Walking Through a Nanobody Design Against a Guanylate Cyclase Domain-Containing Protein

The nanobody in this walk-through covers a patch of its target where a helix, neighboring strands and several loops meet. The helix offers tyrosine, asparagine and arginine side chains; beside it lies a stretch of small residues, mostly alanine and threonine; at the far edge is a loop carrying histidine, aspartate and lysine. The patch thus mixes greasy, polar and charged chemistry, and different parts of the binder meet different parts of it. The target is a guanylate cyclase domain-containing protein, and the sequence shown may be one domain of it.

Every structure and every binding outcome described here is computed; none has been measured.

Target sequence: MNVNDGTIDAVYELVVGVDVRKSSAYDDRGKVRMRRQLYTVLNRAFGLAGVPATAVHQEDRGDGVLATIASSVPPSRIVGVWLTEVHEQLRQENENAELPLGLRIGLHVGPVTHDAKGVSGHAVDLACRLTDADAGRHLLERERADLVVVVSDSLYREVVRHGGRFVDPGHYAPARLALKDDEVPAWLRLPGRPRPEALTPAAPAAPGGPDRPDAPEDPPAPIPGPVAPPVAPGGISFGEIQVDGDLSVNQGNTYRAPVHIGRTVKGGHRA

Starting nanobody sequence: QVQLQESGGGLVQAGGSLRLSCAASGNTFGINNMGWYRQAPGKEREFVAAIFVFDITEYADSVKGRFTISRDNAKNTVYLQMNSLKPEDTAVYYCASGADRYWGQGTQVTVSS

Predicted complex (target, then binder):
Amino acid sequence: MNVNDGTIDAVYELVVGVDVRKSSAYDDRGKVRMRRQLYTVLNRAFGLAGVPATAVHQEDRGDGVLATIASSVPPSRIVGVWLTEVHEQLRQENENAELPLGLRIGLHVGPVTHDAKGVSGHAVDLACRLTDADAGRHLLERERADLVVVVSDSLYREVVRHGGRFVDPGHYAPARLALKDDEVPAWLRLPGRPRPEALTPAAPAAPGGPDRPDAPEDPPAPIPGPVAPPVAPGGISFGEIQVDGDLSVNQGNTYRAPVHIGRTVKGGHRA
Amino acid sequence: QVQLQESGGGLVQAGGSLRLSCAASGNTFGINNMGWYRQAPGKEREFVAAIFVFDITEYADSVKGRFTISRDNAKNTVYLQMNSLKPEDTAVYYCASGADRYWGQGTQVTVSS
């Protein structure tokens, strides 16, 4: 089936926003190395999670990446195995690094339009705003972590809350994020770490704070209590790959997960 | 508008080789990951191989070790070198990209015993 650029229909996709911590600290040669590291981390993780490269659209944003993932890939694979692998690949890249790569990742599922200029739509805007949220920046710094994940409320409710392989709702903390003229619920996680402590508004930054992109006012009051039901202890599936022994890390990205990738590509794009 | 055009299919004896090409044309902004699927008569389309930017590759188990995917970024073209072909490899091979939004028309590969 041919897709005609003159027909611009929105399709529900998972949107992945990725920003690099303190990208202004890299000089020109450092930015080249940083971008290679960034793509290596993300794409090795896609490979290890059994996500075919054709299902991943990526746009370079200089200091980050914007990606969309075809609807044939279950979002649970991204919030589960893929995030686990991003954390592991990032840890490996940062071993003995002079300037460790730090990432903020925003995730949302919604309608996405693809055209000659790239991807657009309100789902893209929301994912980018989640990626840029001050709460995520503060957690990354406060916890001295290299990876923080911000998930939209809808993605949490529809996918994360149900748990699954490498998906543990108990590792997410609810938050209300100030996004320009609005306040939206979202969920934050530090892969490899327990559930973040309550997201208390950071003490006001020193007046004349650095040239950060527009940090909004103080976040809302600390989380007023669980927004989602508590996660049952027995539902914790953390850090372990439980495919029938097939999934492995490989320099050539050789995969042993044919069930999820070798399956028929479903959806309305059949020839 | 992005178009993908496959070439290089044909009839070959078991044990033989073919090289498929997929050229991307039109507005190629954002097309950086490409790959191959195949569909045999009466079967569902299945993943074969794909390549990410910076040449990270993926292969279905059934073709690993026999097929090699590569790319030429200057030509916006991806290649599938298929060696040690088997009758089970007989299918229409499709190129895909752009979060599976863009597909070629397909090229027939027939492997005779």

Residues are numbered sequentially along each chain. In the starting model, the binder's first loop (CDR1) reaches the target's strand residues His57 to Glu59 and the loop around Lys117. Its second loop (CDR2) lies over the helix at Tyr39 and Asn43, with binder Phe52 packed among Asn43, Phe46, Ala53 and Val56. Its third loop (CDR3) runs along target Thr54, where binder Ala99 and Asp100 form backbone-to-backbone hydrogen bonds, while binder Arg101 pairs with target Glu13 and touches His114.

The first mutant changes valine 53 to glutamine, in CDR2. The valine packs against target Tyr39. The mutant comes out ahead in the prediction and becomes the current lead. Gln53 still packs on Tyr39, and its backbone now hydrogen-bonds to target Asn43. The binder also shifts, and Arg101 loses its salt bridge with Glu13. A polar side chain may simply suit this mixed surface better than valine, but the contacts don't fully explain the gain.

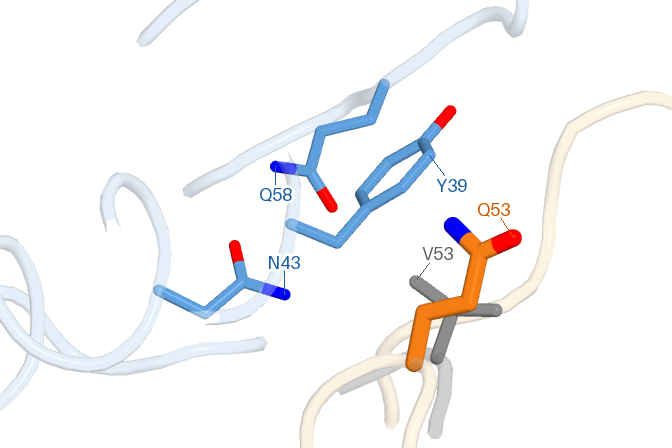
Close-up of valine 53 to glutamine, with target residues Tyr39, Asn43 and Gln58 in blue, the old side chain in gray and the new one in orange. These views use one predicted model apiece and draw its polar contacts as dashes; the discussion ignores those that don't recur across predictions.

The next mutant carries three mutations: phenylalanine 54 to isoleucine, alanine 96 to histidine and arginine 101 to leucine. In the current lead, Phe54 packs on target Arg36 and Tyr39, Ala96 rests on Thr54, and Arg101 hydrogen-bonds to and packs on His114. Computed binding goes down by a large margin, so the lead stays. The model no longer places this binder with confidence, which leaves no new contacts to interpret and no way to say which mutation does the damage.

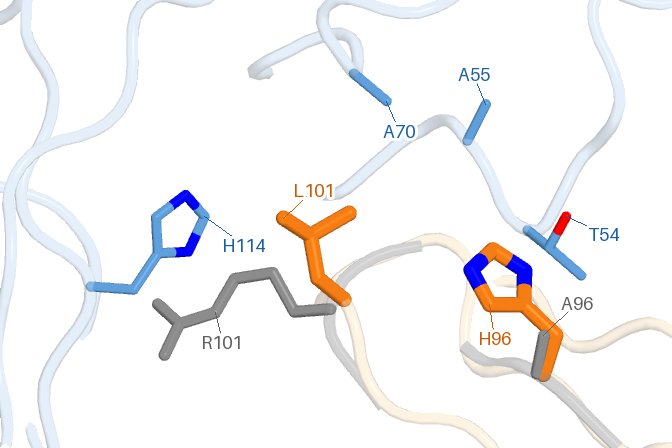
Close-up of arginine 101 to leucine and alanine 96 to histidine, laid onto the earlier design's pose, with target residues Thr54, Ala55, Ala70 and His114.

Three mutations again arrive together: phenylalanine 29 to arginine, glycine 30 to tyrosine and glutamate 58 to glutamine. Phe29 packs on target Lys117 and Gly118, Gly30 only grazes His57 and Gln58, and Glu58 packs on Gly47 and Pro52 while its side chain hydrogen-bonds to the backbone of Ala53. The modelled interaction gets stronger, and this mutant is the new current lead. Tyr30 now packs on His57, Glu59 and Gly118, and Gln58 bonds to the backbones of both Val51 and Ala53. Arg29 finds no lasting partner. The broad aromatic ring at position 30 probably helps fill space that glycine left open, though the three mutations cannot be separated here.

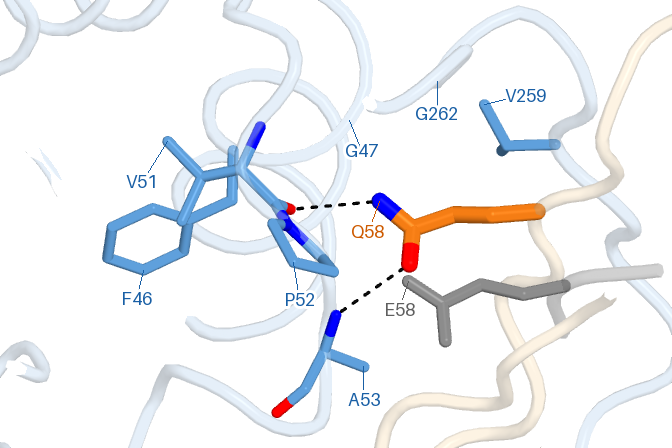
Close-up of glutamate 58 to glutamine, with target residues including Phe46, Gly47, Val51, Pro52 and Ala53.

Next comes aspartate 100 to leucine, in CDR3. Asp100 holds the backbone of target Thr54 with its own backbone, packs on Ala70 and hydrogen-bonds to Ser72. Computed binding stays level, and the lead is unchanged. Leu100 keeps the backbone pairing and packs on Thr54, Ala55 and Ala70, but gives up the bond to Ser72. Greasy contact with small residues may be making up for the lost polar one.

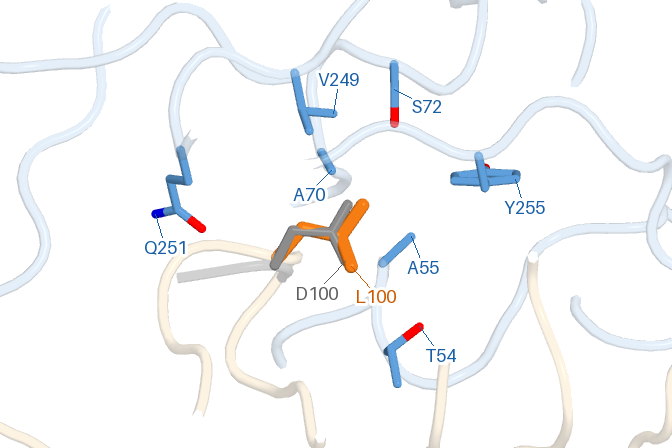
Close-up of aspartate 100 to leucine, with target residues including Thr54, Ala55, Ala70 and Ser72.

One position along, arginine 101 becomes lysine. The arginine packs on target His114 in the current lead. The prediction shows no real difference, and the mutation isn't carried forward. Lys101 also packs on His114, while nearby Asp100 trades its hydrogen bond from Ser72 to Thr54. Both side chains are long and positively charged, which likely explains the tie.

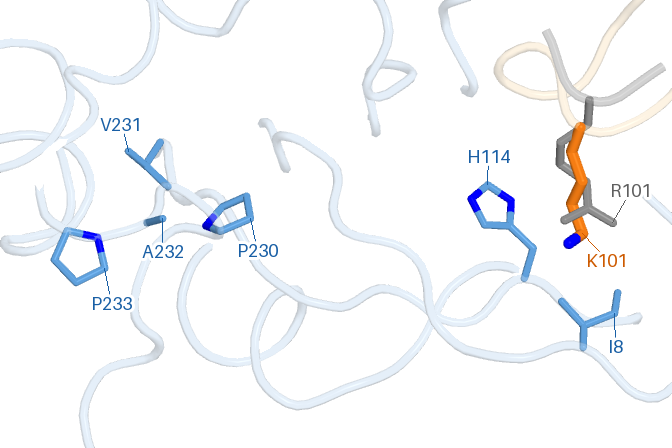
Close-up of arginine 101 to lysine, with target residues including Ile8 and His114.

In CDR1, asparagine 32 is changed to phenylalanine. The asparagine sits at the margin, just grazing target Gln58. This mutant is predicted to bind about as well as the current lead, which stays in place. Phe32 grazes Gln58 in the same way, so the side chain here probably matters little.

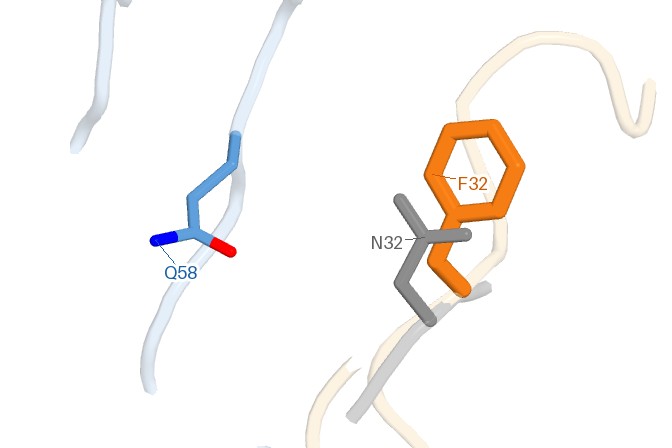
Close-up of asparagine 32 to phenylalanine, with target residue Gln58.

Position 100 returns with a subtler mutation, aspartate 100 to asparagine. As before, the aspartate pairs with the Thr54 backbone, packs on Ala70 and bonds to Ser72. Again the computed result is a tie, and the lead holds. Asn100 keeps the backbone pairing, moves its side-chain hydrogen bond to Thr54, and packs on Thr54 and Ala55. The negative charge is apparently not essential here, since neutral asparagine and leucine both do as well.

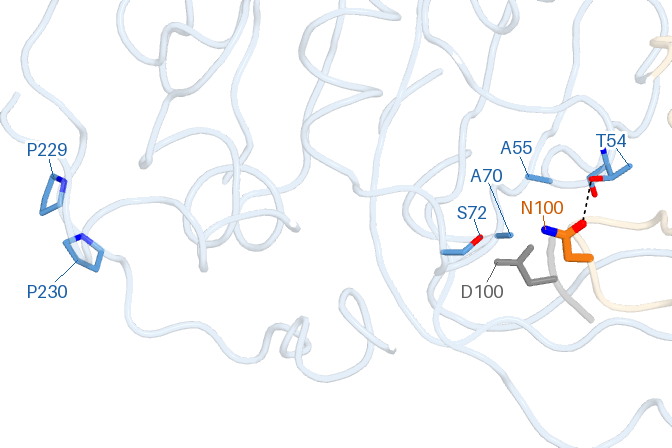
Close-up of aspartate 100 to asparagine, with target residues including Thr54, Ala55, Ala70 and Ser72.

Alanine 99 to tryptophan puts the largest natural side chain where one of the smallest was. Ala99 pairs backbone to backbone with target Thr54 and packs on Ala70. The mutation is predicted to destabilize the complex severely, and the current lead is kept. Yet Trp99 touches far more of the target, including Glu13, His57, Thr68, Ala70, His114 and Val119, and hydrogen-bonds to Thr68. The likely problem is bulk: the binder shifts, and Asp100 loses its packing on Ala70. More contacts do not guarantee a better prediction.

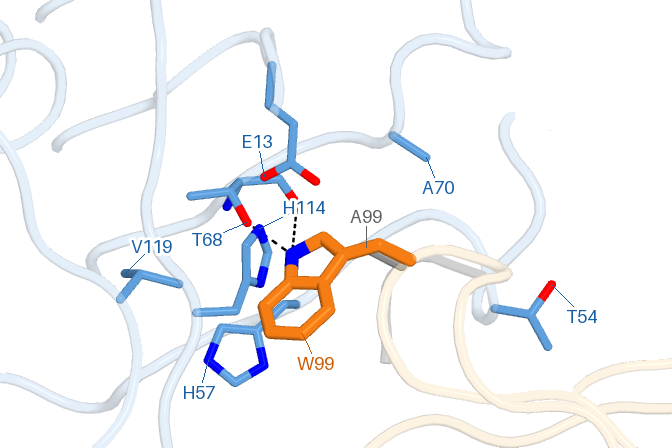
Close-up of alanine 99 to tryptophan, with target residues Glu13, Thr54, His57, Thr68, Ala70, His114 and Val119.

Another mutant tries arginine 101 to tyrosine, again replacing a side chain that packs on target His114. It finishes level with the current lead, which remains. Tyr101 packs on His114 too, and Asp100 gains contact with Thr54, while Gln53 loses its contacts with Tyr39 and Gln58. An aromatic ring can evidently stand in for the long charged chain in this pose.

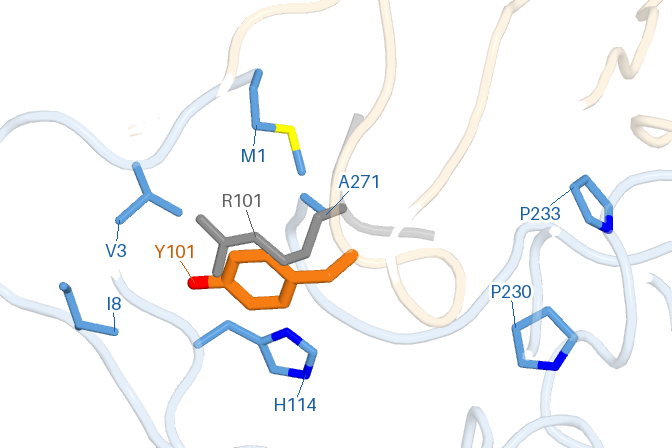
Close-up of arginine 101 to tyrosine, with target residues including Ile8 and His114.

Back in CDR2, phenylalanine 54 is changed to asparagine. The phenylalanine packs on target Tyr39. The mutant is predicted to bind better than the current lead and replaces it. Asn54 still packs on Tyr39, and its side chain also hydrogen-bonds to that residue's backbone and to Asn43. A small polar side chain plausibly suits this polar stretch of helix better than a greasy ring. The binder shifts as well: Arg29 now packs on Lys117, and Tyr30 reaches His114 and the backbone of Asp115.

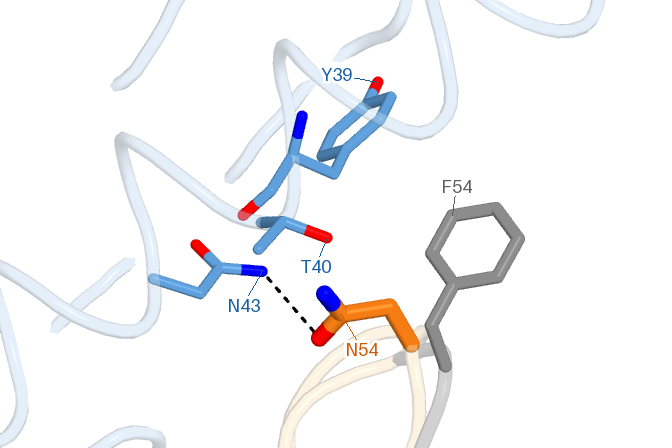
Close-up of phenylalanine 54 to asparagine, with the old binder laid onto the new pose and target residues Tyr39, Thr40 and Asn43.

Aspartate 100 to asparagine is now repeated on this new lead. Here Asp100 bonds to target Thr54 through both backbone and side chain, and packs on Thr54, Ala55 and Ala70. Once more computed binding barely moves, and the lead stands. Asn100 keeps both bonds and loses only the packing on Ala70, in line with the two side chains being so alike in size and shape.

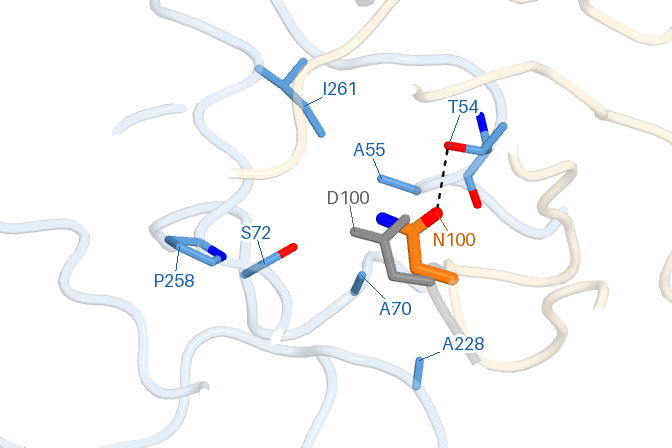
Close-up of aspartate 100 to asparagine in the newer lead, with target residues including Thr54, Ala55, Ala70 and Ser72.

Alanine 96 to glutamine follows, at the base of CDR3. The alanine packs on target Thr54. This mutant comes out behind in the prediction, and the lead is retained. Gln96 still packs on Thr54, but Ala99 moves off Ala70 toward Ala55 and His57, and Asp100 loses its side-chain bond to Thr54. The longer side chain may be crowding the loop out of a good arrangement.

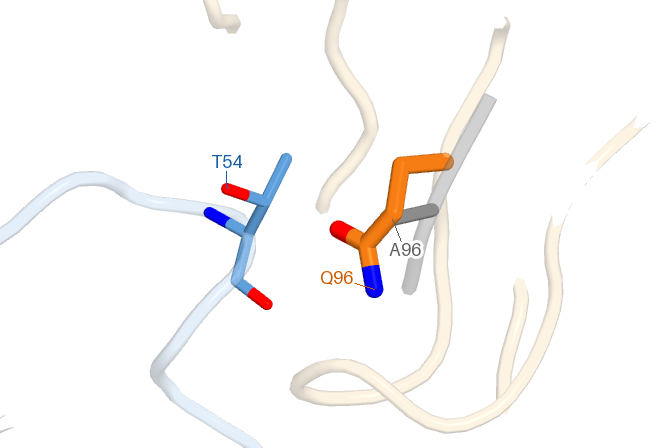
Close-up of alanine 96 to glutamine, with target residue Thr54.

Glutamine 58 to glutamate reverses one of the earlier mutations on its own. Gln58 bonds to the backbones of target Val51 and Ala53 and packs on Pro52. Computed binding is essentially unchanged, and the lead keeps its glutamine. Glu58 retains the bond to Ala53, loses the one to Val51 and adds packing on Gly47. The two side chains are nearly the same size, which may be why they are interchangeable here.

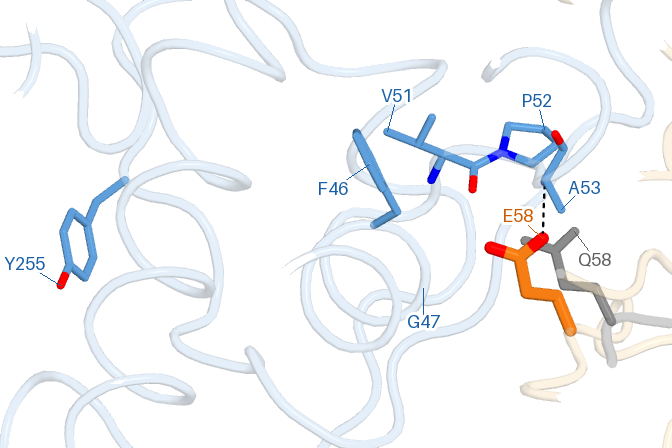
Close-up of glutamine 58 to glutamate, with target residues including Phe46, Gly47, Val51, Pro52 and Ala53.

Three mutations then come at once: arginine 29 to serine, tyrosine 30 to asparagine and asparagine 54 to glycine. Arg29 bonds to the backbone of target Ala116 and packs on Lys117; Tyr30 packs on His57, His114, Asp115 and Gly118; Asn54 holds Tyr39 and Asn43. The modelled interaction gets weaker, and the lead is not replaced. Ser29 and Gly54 make no lasting contact, and Asn30 packs only on Glu59. Shorter side chains probably reach too little of the surface, but the individual losses can't be told apart.

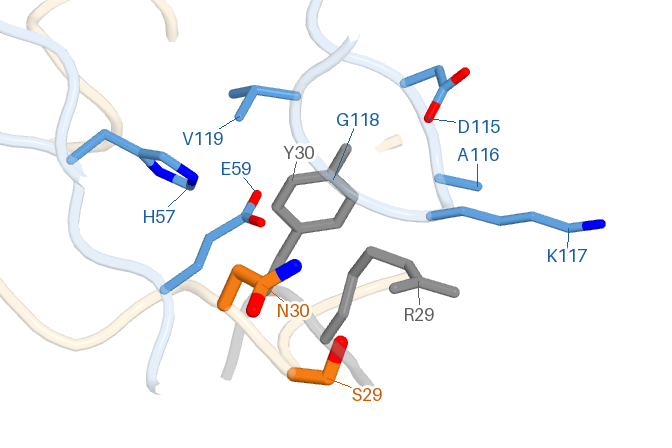
Close-up of tyrosine 30 to asparagine and arginine 29 to serine, with target residues His57, Glu59, Asp115, Ala116, Lys117, Gly118 and Val119.

Another triple mutant combines asparagine 54 to serine, isoleucine 56 to tryptophan and alanine 99 to isoleucine. Asn54 bonds to target Asn43 and the Tyr39 backbone, Ile56 packs on Asn43 and Arg44, and Ala99 pairs with Thr54 and packs on Ala70. It falls far behind in the prediction, so the lead survives. Ser54 keeps only the bond to Asn43, Trp56 packs where isoleucine did, and Ile99 spreads onto Ala55, His57 and His114. Added bulk at position 99 is a reasonable suspect, given the tryptophan result, but it isn't isolated here.

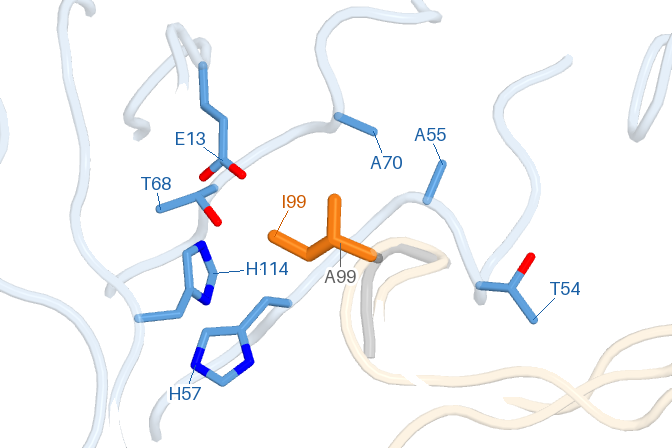
Close-up of alanine 99 to isoleucine, with target residues Glu13, Thr54, Ala55, His57, Thr68, Ala70 and His114.

Asparagine 33 to glycine, isoleucine 56 to threonine and arginine 101 to lysine are tested together. Asn33 packs on target Ala53 and bonds to Gln58 and the Val56 backbone; Ile56 packs on Asn43 and Arg44; Arg101 pairs with Glu13 and bonds to His114 and the backbones of Asp9 and Val112. The combination is predicted to bind worse, and the lead remains. Gly33 merely skims Ala53 and Thr54, Thr56 packs much as before, and Lys101 keeps the salt bridge but none of the other bonds. Losing the polar side chain at position 33 may contribute, though the result belongs to all three mutations.

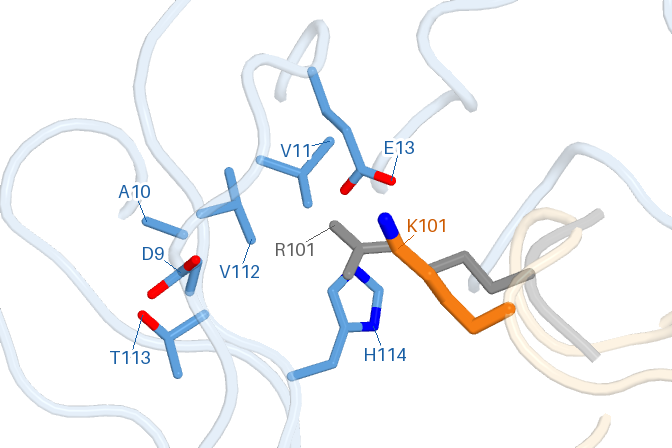
Close-up of arginine 101 to lysine, with target residues Asp9, Ala10, Val11, Glu13, Val112, Thr113 and His114.

The next mutant takes tyrosine 102 to glutamine. This tyrosine sits near target His114 with hardly any direct contact. Even so, computed binding goes down, and the mutation is dropped. Gln102 hovers near Thr7 instead, and Tyr30 trades His114 and Asp115 for Glu59 and Lys117. These contacts don't explain the loss.

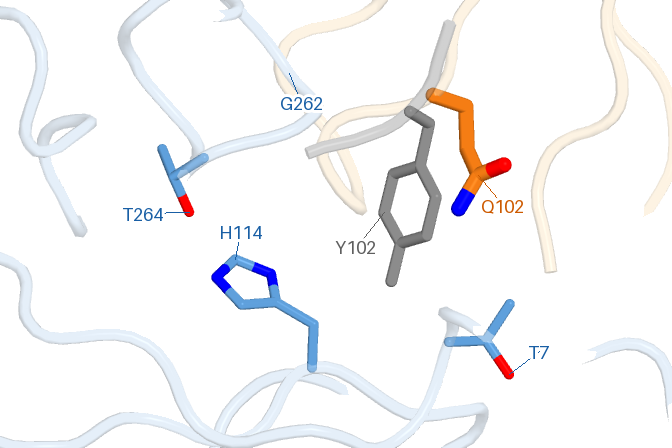
Close-up of tyrosine 102 to glutamine, with target residues Thr7, His114, Gly262 and Thr264.

The overall best is therefore the current lead established by phenylalanine 54 to asparagine. It also carries Gln53, Arg29, Tyr30 and Gln58, and is predicted to bind far better than the starting design.

Final nanobody sequence: QVQLQESGGGLVQAGGSLRLSCAASGNTRYINNMGWYRQAPGKEREFVAAIFQNDITQYADSVKGRFTISRDNAKNTVYLQMNSLKPEDTAVYYCASGADRYWGQGTQVTVSS

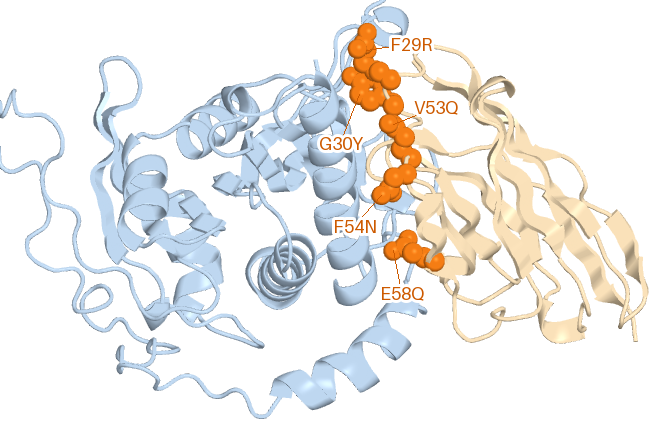
The whole final complex, with the target in pale blue, the binder in pale orange and the side chains that differ from the start as orange spheres.

What does this target want from a binder, as far as the predictions show? Over the helix at Tyr39 and Asn43, they favor a compact polar side chain at binder position 54, with asparagine the clearest case. Glutamine is favored over valine at 53, though its contacts come and go. Against the loop from His114 to Gly118, they favor the pairing of Arg29 with an aromatic Tyr30, tested only in combination. Along Thr54 and Ala70, position 99 should stay small: tryptophan is strongly disfavored, and isoleucine appears in a poor combination. Alanine also beats glutamine at 96.

Other positions are more forgiving. Aspartate, asparagine and leucine tie at 100, glutamine and glutamate tie at 58, and phenylalanine is tolerated at 32. At 101, lysine and tyrosine each matched arginine in an earlier pose, but arginine makes a richer set of polar contacts in the final one, so keeping it is sensible. Asn33 and Tyr102 are also best left alone, the first with some doubt because it was changed only alongside others. Above all, the predictions warn against judging a mutation by how much surface it touches.